Side-chain replacements in a minibinder designed against a Thioclava sulfite reductase

The target is a sulfite reductase from Thioclava, or possibly one domain of it. The site is a mostly helical surface, acidic at one end and lined with small residues at the other.

Target sequence: MARAIPAQVVSANHLIEGDAIWFTGTGWCRSIAKAQVAETPEDAQVLLAQAQSGAEAARAVSLYLAEVAITPNGPRPTHFREIYRVRSHKTHPQLHEVS

Starting minibinder, 85 residues: SEAARSNRQFAINVLQLLLSKVDTSPADTLERIIRSAIRTLRKLEPAGPESARRYMRIFRRLLAVVRKDRALLKRMIQEALRELQ

The predicted pose of the binder on its target:
């Protein structure tokens, strides 16, 4: 059976600025391509646990697991909502770093 | 330190996740969660080496029993939570 479990990243919003941010495994960023990917449900749950443990300090709120496809250029969104969130950053590349 | 506090909270979060699944999930699922936690702590080690090593030891002890004794696994999770909280 070739049915794949979708890869996931942790998505959130910045508390103050309100825009989309993604967990990188060590911090948060505004480029989904830099997000840490979990390829199994178990890795996703643990990744979410990790992101939650530092969320307050990073001012990250509304954390959730978002599906992505893996490409040579990194993870990319597969759902319409996430595509819109990524597109909102393309006109302001200086905003890709959080902190 | 902030890294030590963050590592402690991560360990608590994973132990709580394991406790929520210990009675109902297959051993394979529990094992994958434990192994994922160990890998994550290894990546976190540079920022908080003492706490990362402490919590890796806890999860390695859980790993040693996960396929052998579910009742003992549950007791070990509960005890680790009592110690860390």
């Amino acid at each position: 059976m070739a049915r794949a479990i979708p890869a996931q990243v942790v998505s959130a919003n910045h508390l103050i600025e309100g825009d989309a941010i993604w967990f990188t495994g060590t911090g948060w960023c505004r480029s989904i391509a830099k997000a840490q990917v979990a390829e199994t449900p178990e890795d996703a749950q643990v990744l979410l646990a990790q992101a939650q443990s530092g969320a307050e300090a990073a001012r990250a709120v509304s954390l959730y697991l978002a599906e992505v496809a893996i490409t040579p250029n990194g993870p990319r969104p597969t759902h319409f909502r996430e595509i819109y969130r990524v597109r909102s950053h393309k006109t302001h590349p200086q905003l890709h770093e959080v902190s | 330190s902030e890294a030590a506090r963050s590592n402690r909270q991560f360990a608590i979060n994973v132990l709580q996740l394991l406790l929520s699944k210990v009675d109902t999930s297959p051993a394979d699922t529990l094992e994958r969660i434990i192994r994922s936690a160990i890998r994550t702590l290894r990546k976190l080690e540079p920022a908080g080496p003492e706490s990362a090593r402490r919590y890796m030891r806890i999860f390695r002890r859980l790993l040693a029993v996960v396929r052998k004794d579910r009742a003992l696994l549950k007791r070990m999770i509960q005890e680790a939570l009592r110690e860390l909280q």

All structures and outcomes described here are computed predictions, and no binding has been measured.

The starting binder meets the site with two helices. From helix 1, S6 and Q9 contact target S53, F10 lies against target V46, A49 and Q50, N13 hydrogen-bonds to the backbone of target A49, and L17 rests on target Q45. From helix 2, T29, R32 and I33 gather around target E42, S36 and R39 engage target D43, and T40 meets target Q50. Both arginines form salt bridges.

The first step changes F to I at position 10, S to K at 36, R to Y at 39 and T to Q at 40. The original residues cover target V46, A49 and Q50 and give target D43 a hydrogen bond and a salt bridge. These replacements are predicted to weaken binding greatly, and the starting design is retained. The variant cannot be placed reliably on the target, so its contacts are unknown. Losing an aromatic ring along with both original partners of D43 is a plausible cause, although the effects cannot be separated.

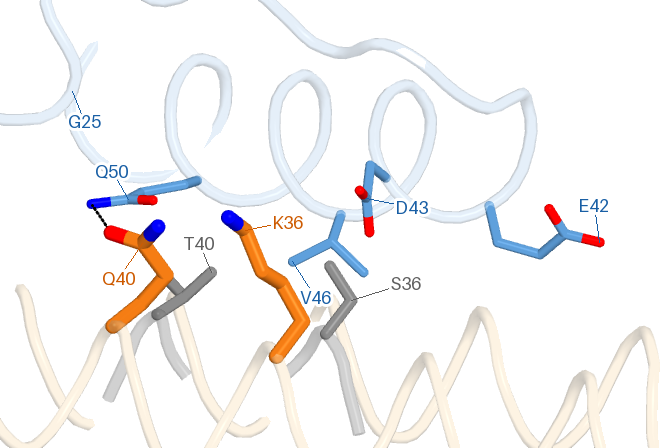
S to K at position 36 and T to Q at 40 near target E42, D43, V46 and Q50, with old side chains in gray, new ones in orange and target residues in blue. Dashes in these pictures mark polar contacts in a single prediction; the description keeps to bonds found in a majority of the models.

The next step changes G to A at loop position 48 and R to K at position 67 in helix 3, neither of which keeps contact with the target. With these replacements, the complex is predicted to form more readily, and both are carried forward. The new residues also stay clear of the target, so the contacts do not explain the gain.

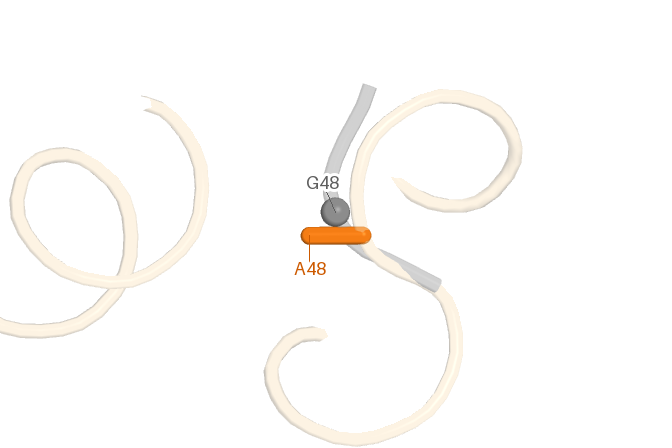
G to A at position 48, with no target residue near enough to draw.

In helix 1, S to Q at position 6 replaces a serine that hydrogen-bonds to target S53. The variant performs better in the prediction than the best design so far and takes its place. Q6 gives up the hydrogen bond and lies against target G54. Glycine leaves the surface of a helix exposed, and the longer side chain probably covers a patch that serine cannot reach.

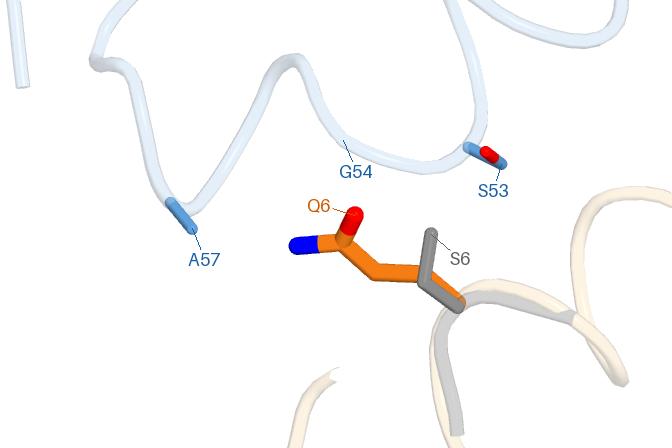
S to Q at position 6, beside target S53, G54 and A57.

Q to A at position 6 then shortens the side chain on target G54, while Q to E at position 78 alters helix 4 away from the interface. Next to the best design so far, this variant is expected to bind far worse, and it is dropped. A6 only grazes target S53. The lost contact with G54 is the likely cause, though E78 may contribute.

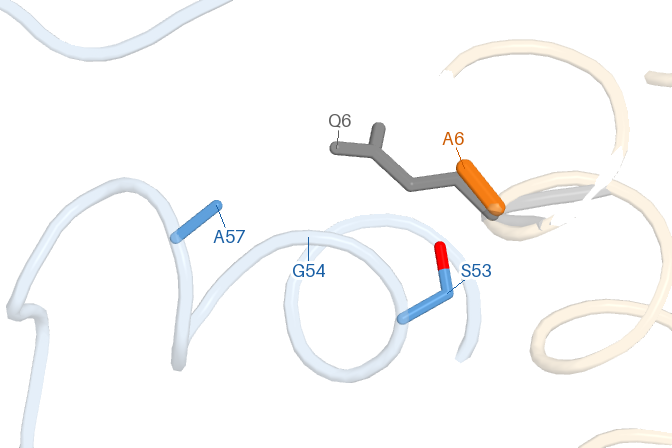
Q to A at position 6, beside target S53, G54 and A57.

The following step is Q to R at position 9, where the glutamine rests on target S53. This replacement leaves predicted binding about as it is, and Q9 stays. R9 keeps the contact and adds a hydrogen bond to the S53 backbone. The cost of ordering and partly desolvating a long, charged side chain may cancel the value of that bond.

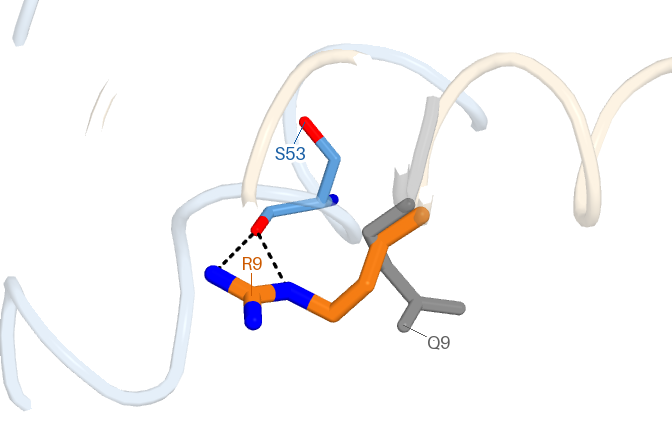
Q to R at position 9, beside target S53.

Another step pairs Q to A at position 6 with L to M at 62 in helix 3. Q6 covers target G54, whereas L62 has no lasting target contact. Upon these replacements, the modelled complex forms far less readily, and neither is kept. A6 again makes only a glancing contact with target S53. The same result with two different companion replacements points to the loss of Q6 as the cause.

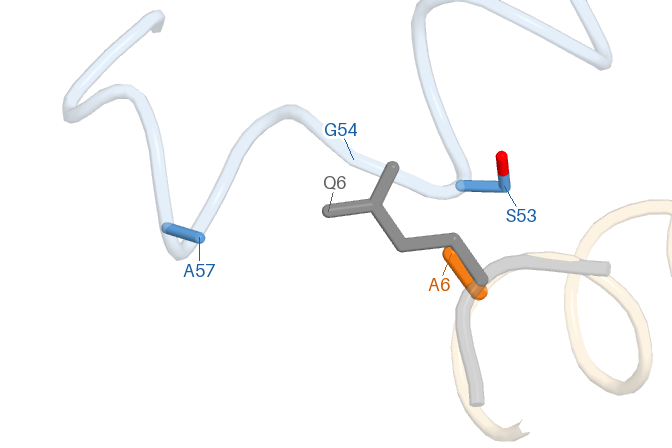
Q to A at position 6, shown with target S53, G54 and A57.

In helix 2, T to E at position 29 replaces a residue that just brushes target E42. The variant is predicted to perform worse than the best design so far and is set aside. E29 makes fuller contact with E42 but brings two negative charges together. In this sequence background, their repulsion may outweigh the added contact.

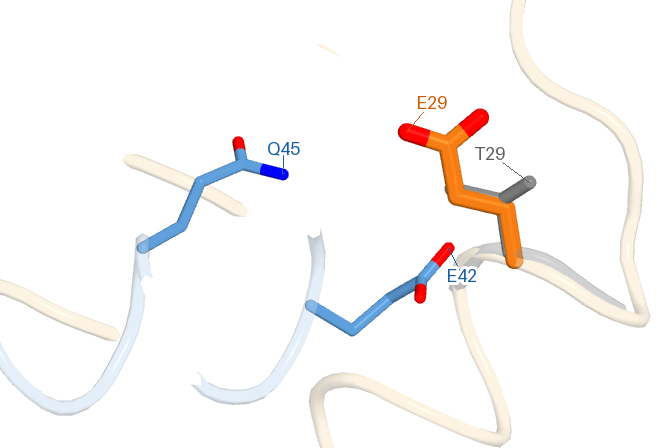
T to E at position 29, near target E42 and Q45.

The next step combines Q to E at position 6, F to L at 10, S to R at 25 and T to V at 40. Q6 touches target G54, F10 spans target V46, A49 and Q50, T40 meets Q50, and S25 lies in a loop off the interface. Compared with the best design so far, the variant has far worse computed binding and is discarded. E6 and V40 keep their predecessors' partners and R25 gains none, but L10 no longer reaches V46. Reduced hydrophobic cover and a new charge at position 6 are both plausible causes.

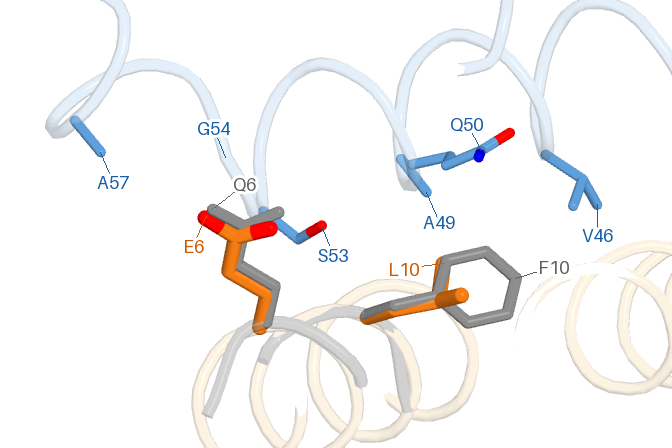
F to L at position 10 and Q to E at 6, with target V46, A49, Q50, S53 and G54.

L to I at position 17 comes together with L to M at 44. L17 rests on target Q45, and L44 lightly touches target Q50. The pair weakens predicted binding, so both leucines remain. I17 still meets Q45, and M44 makes fuller contact with Q50, so the contacts do not account for the loss. One possibility is that β-branched isoleucine suits helix 1 less well than leucine.

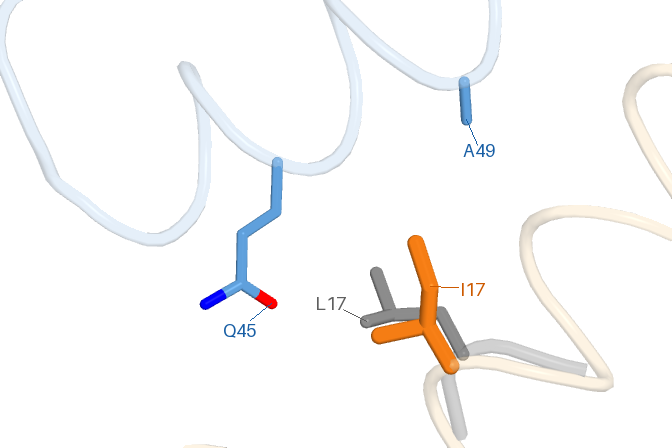
L to I at position 17, near target Q45 and A49.

Q to E at position 6 is next combined with S to A at 36. Q6 lies on target G54, while S36 hydrogen-bonds to target D43 and touches target V46. With both replacements, the complex is expected to form far less readily, and they are not retained. The contacts with G54 and V46 persist, but alanine has no hydroxyl to offer D43. The loss may reflect that missing bond, the cost of placing a carboxylate against an already acidic target, or both.

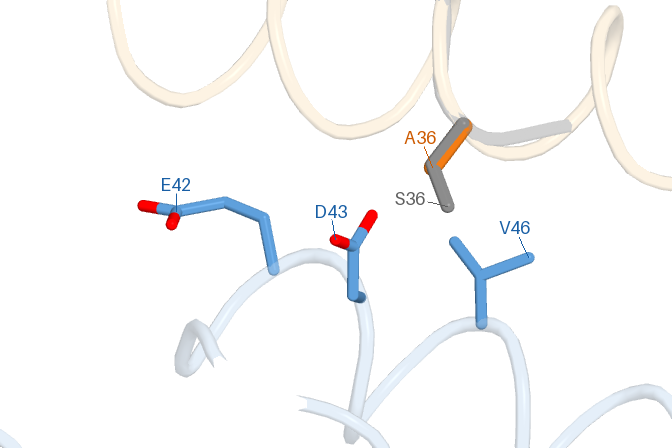
S to A at position 36, near target E42, D43 and V46.

A further step makes Q to Y at position 6, Q to E at 9, T to E at 29 and L to M at 44. The glutamines contact target G54 and S53, respectively, while T29 and L44 skim target E42 and Q50. In the prediction, this variant performs far worse than the best design so far, which stands. Y6 touches target Q50, S53 and G54 and hydrogen-bonds to the Q50 backbone. E9 stays on S53, E29 presses close to the like-charged E42, and M44 hardly reaches Q50. The wider contact of tyrosine does not rescue the combination, perhaps because of the added negative charge or the bulk of the ring itself.

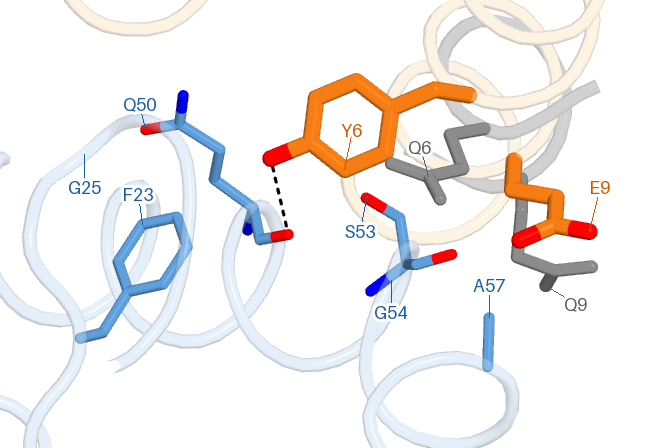
Q to Y at position 6 and Q to E at 9, with target residues including Q50, S53, G54 and A57.

A to S at position 48 changes a loop residue that has no regular partner on the target. Next to the best design so far, the variant is predicted to bind worse, and A48 is kept. S48 also stays off the target, so the interface offers no explanation.

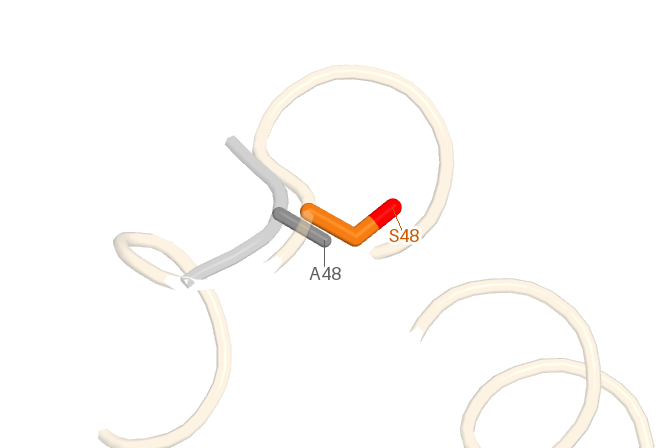
A to S at position 48, with no target residue close enough to show.

In helix 2, A to L at position 37 accompanies R to A at 39. A37 is in marginal contact with target V46, and R39 forms a salt bridge with target D43. These replacements greatly weaken computed binding and are dropped. No dependable arrangement of the complex emerges. Alanine cannot form the salt bridge, and leucine may crowd a space suited to a small residue, so either could be responsible.

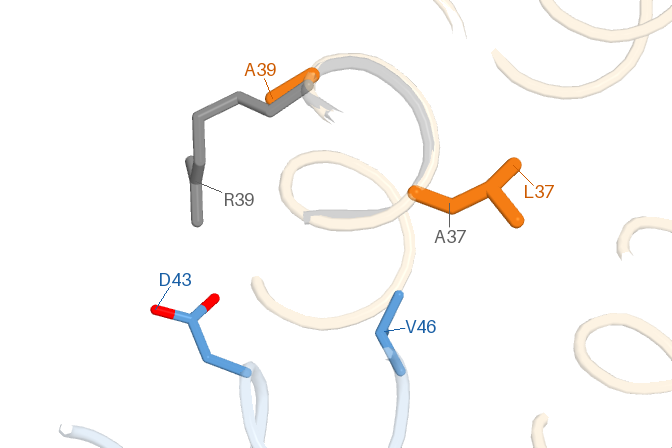
A to L at position 37 and R to A at 39, near target D43 and V46.

L to F at position 41 enlarges a helix 2 residue with no persistent target contact. Upon this replacement, the complex is predicted to form less readily, and L41 stays. F41 does not engage the target either. The effect is presumably indirect, perhaps through the binder's own packing.

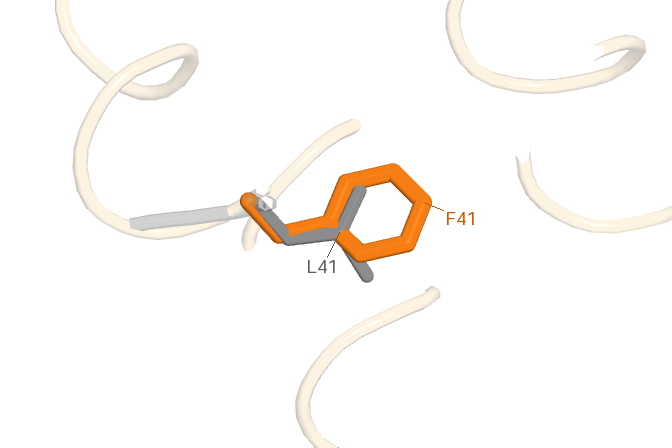
L to F at position 41, with no target residue within drawing range.

The next step changes N to S at position 13 and L to I at 17. N13 lies against target A49 and hydrogen-bonds to its backbone, while L17 meets target Q45. The variant is expected to perform worse than the best design so far and is not adopted. I17 keeps its contact, but S13 loses the bond and scarcely reaches A49. Serine is probably too short here, although I17 also appears in an earlier unfavorable pair and may share the responsibility.

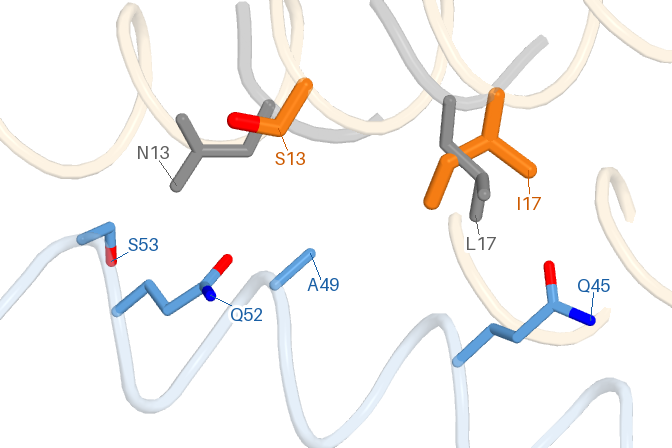
N to S at position 13 and L to I at 17, with target Q45, A49, Q52 and S53.

Another step combines S to R at position 25, T to E at 29, T to V at 40 and L to A at 72. T29 brushes target E42 and T40 rests on target Q50, while S25 and L72, the latter in helix 4, lie outside the interface. Next to the best design so far, this variant is predicted to bind better, and all four replacements are carried forward. V40 stays on Q50, E29 lies against E42 despite their like charges, and R25 and A72 make no lasting target contact.

The contacts do not explain this gain. E29 is unfavorable alone, and R25 and V40 both belong to an earlier variant that fares far worse. R25 may offset the added negative charge, or valine may better suit the methylene groups of Q50, but no single replacement can be credited.

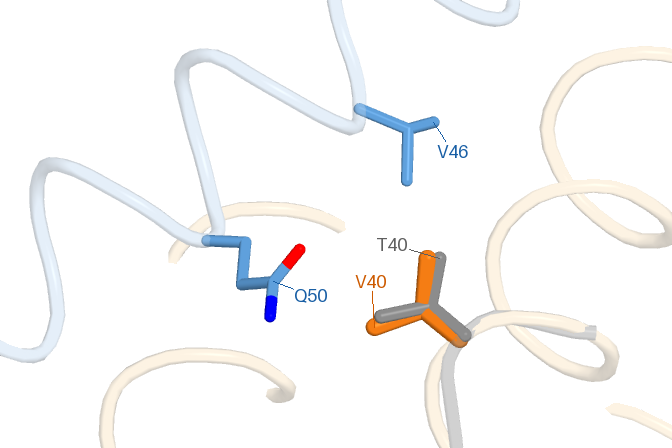
T to V at position 40, near target V46 and Q50.

A to D at position 48 puts a charge on a loop residue that sits apart from the target. The replacement leaves predicted binding about the same, and A48 is retained. D48 makes no stable target contact, although binder S36 now also nestles against target D43. Since aspartate is tolerated here while serine is unfavorable in an earlier background, no simple rule of size or polarity describes this position.

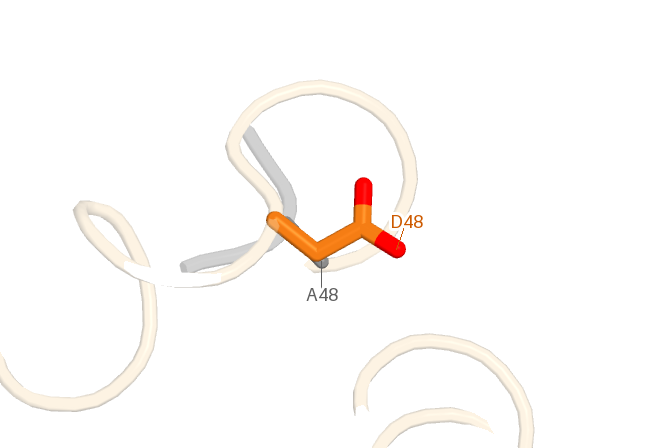
A to D at position 48, with no target residue near enough to include.

The best design overall is the one produced by the replacements at positions 25, 29, 40 and 72. It carries Q6, R25, E29, V40, A48, K67 and A72. Its predicted binding is far better than that of the starting design, and its interface is modelled with confidence.

Final sequence: SEAARQNRQFAINVLQLLLSKVDTRPADELERIIRSAIRVLRKLEPAAPESARRYMRIFRRLLAVVKKDRAALKRMIQEALRELQ

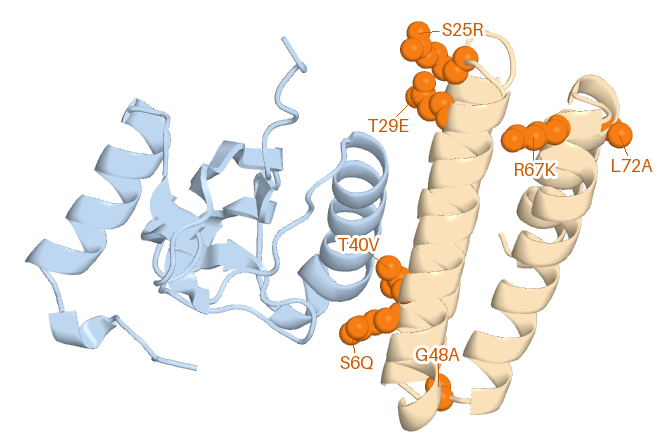
The whole final complex, with the target in pale blue, the binder in pale orange and side chains that differ from the start as orange spheres.

Against this target, the predictions favor two binder helices that match the changing chemistry of the site. On helix 1, they favor glutamine at position 6 over target G54, phenylalanine at 10 across target V46, A49 and Q50, asparagine at 13 to bond with the A49 backbone, and leucine at 17 on target Q45. Either glutamine or arginine serves at 9. On helix 2, the favored design meets target E42 and D43 with arginines at 32 and 39 and a small hydrogen-bond donor at 36, while I33 and V40 supply nonpolar contact. Most of these preferences are inferred from combined replacements, and those at 32 and 33 rest on modelled contacts alone.

The predictions disfavor variants that put alanine or glutamate at position 6, remove the ring at 10, shorten 13, deprive target D43 of its partners, or add bulk at 37 or 41. Glutamate at 29 is unfavorable by itself and is accepted only alongside other changes. An extra contact does not ensure better predicted binding, and positions outside the interface can shift it in either direction.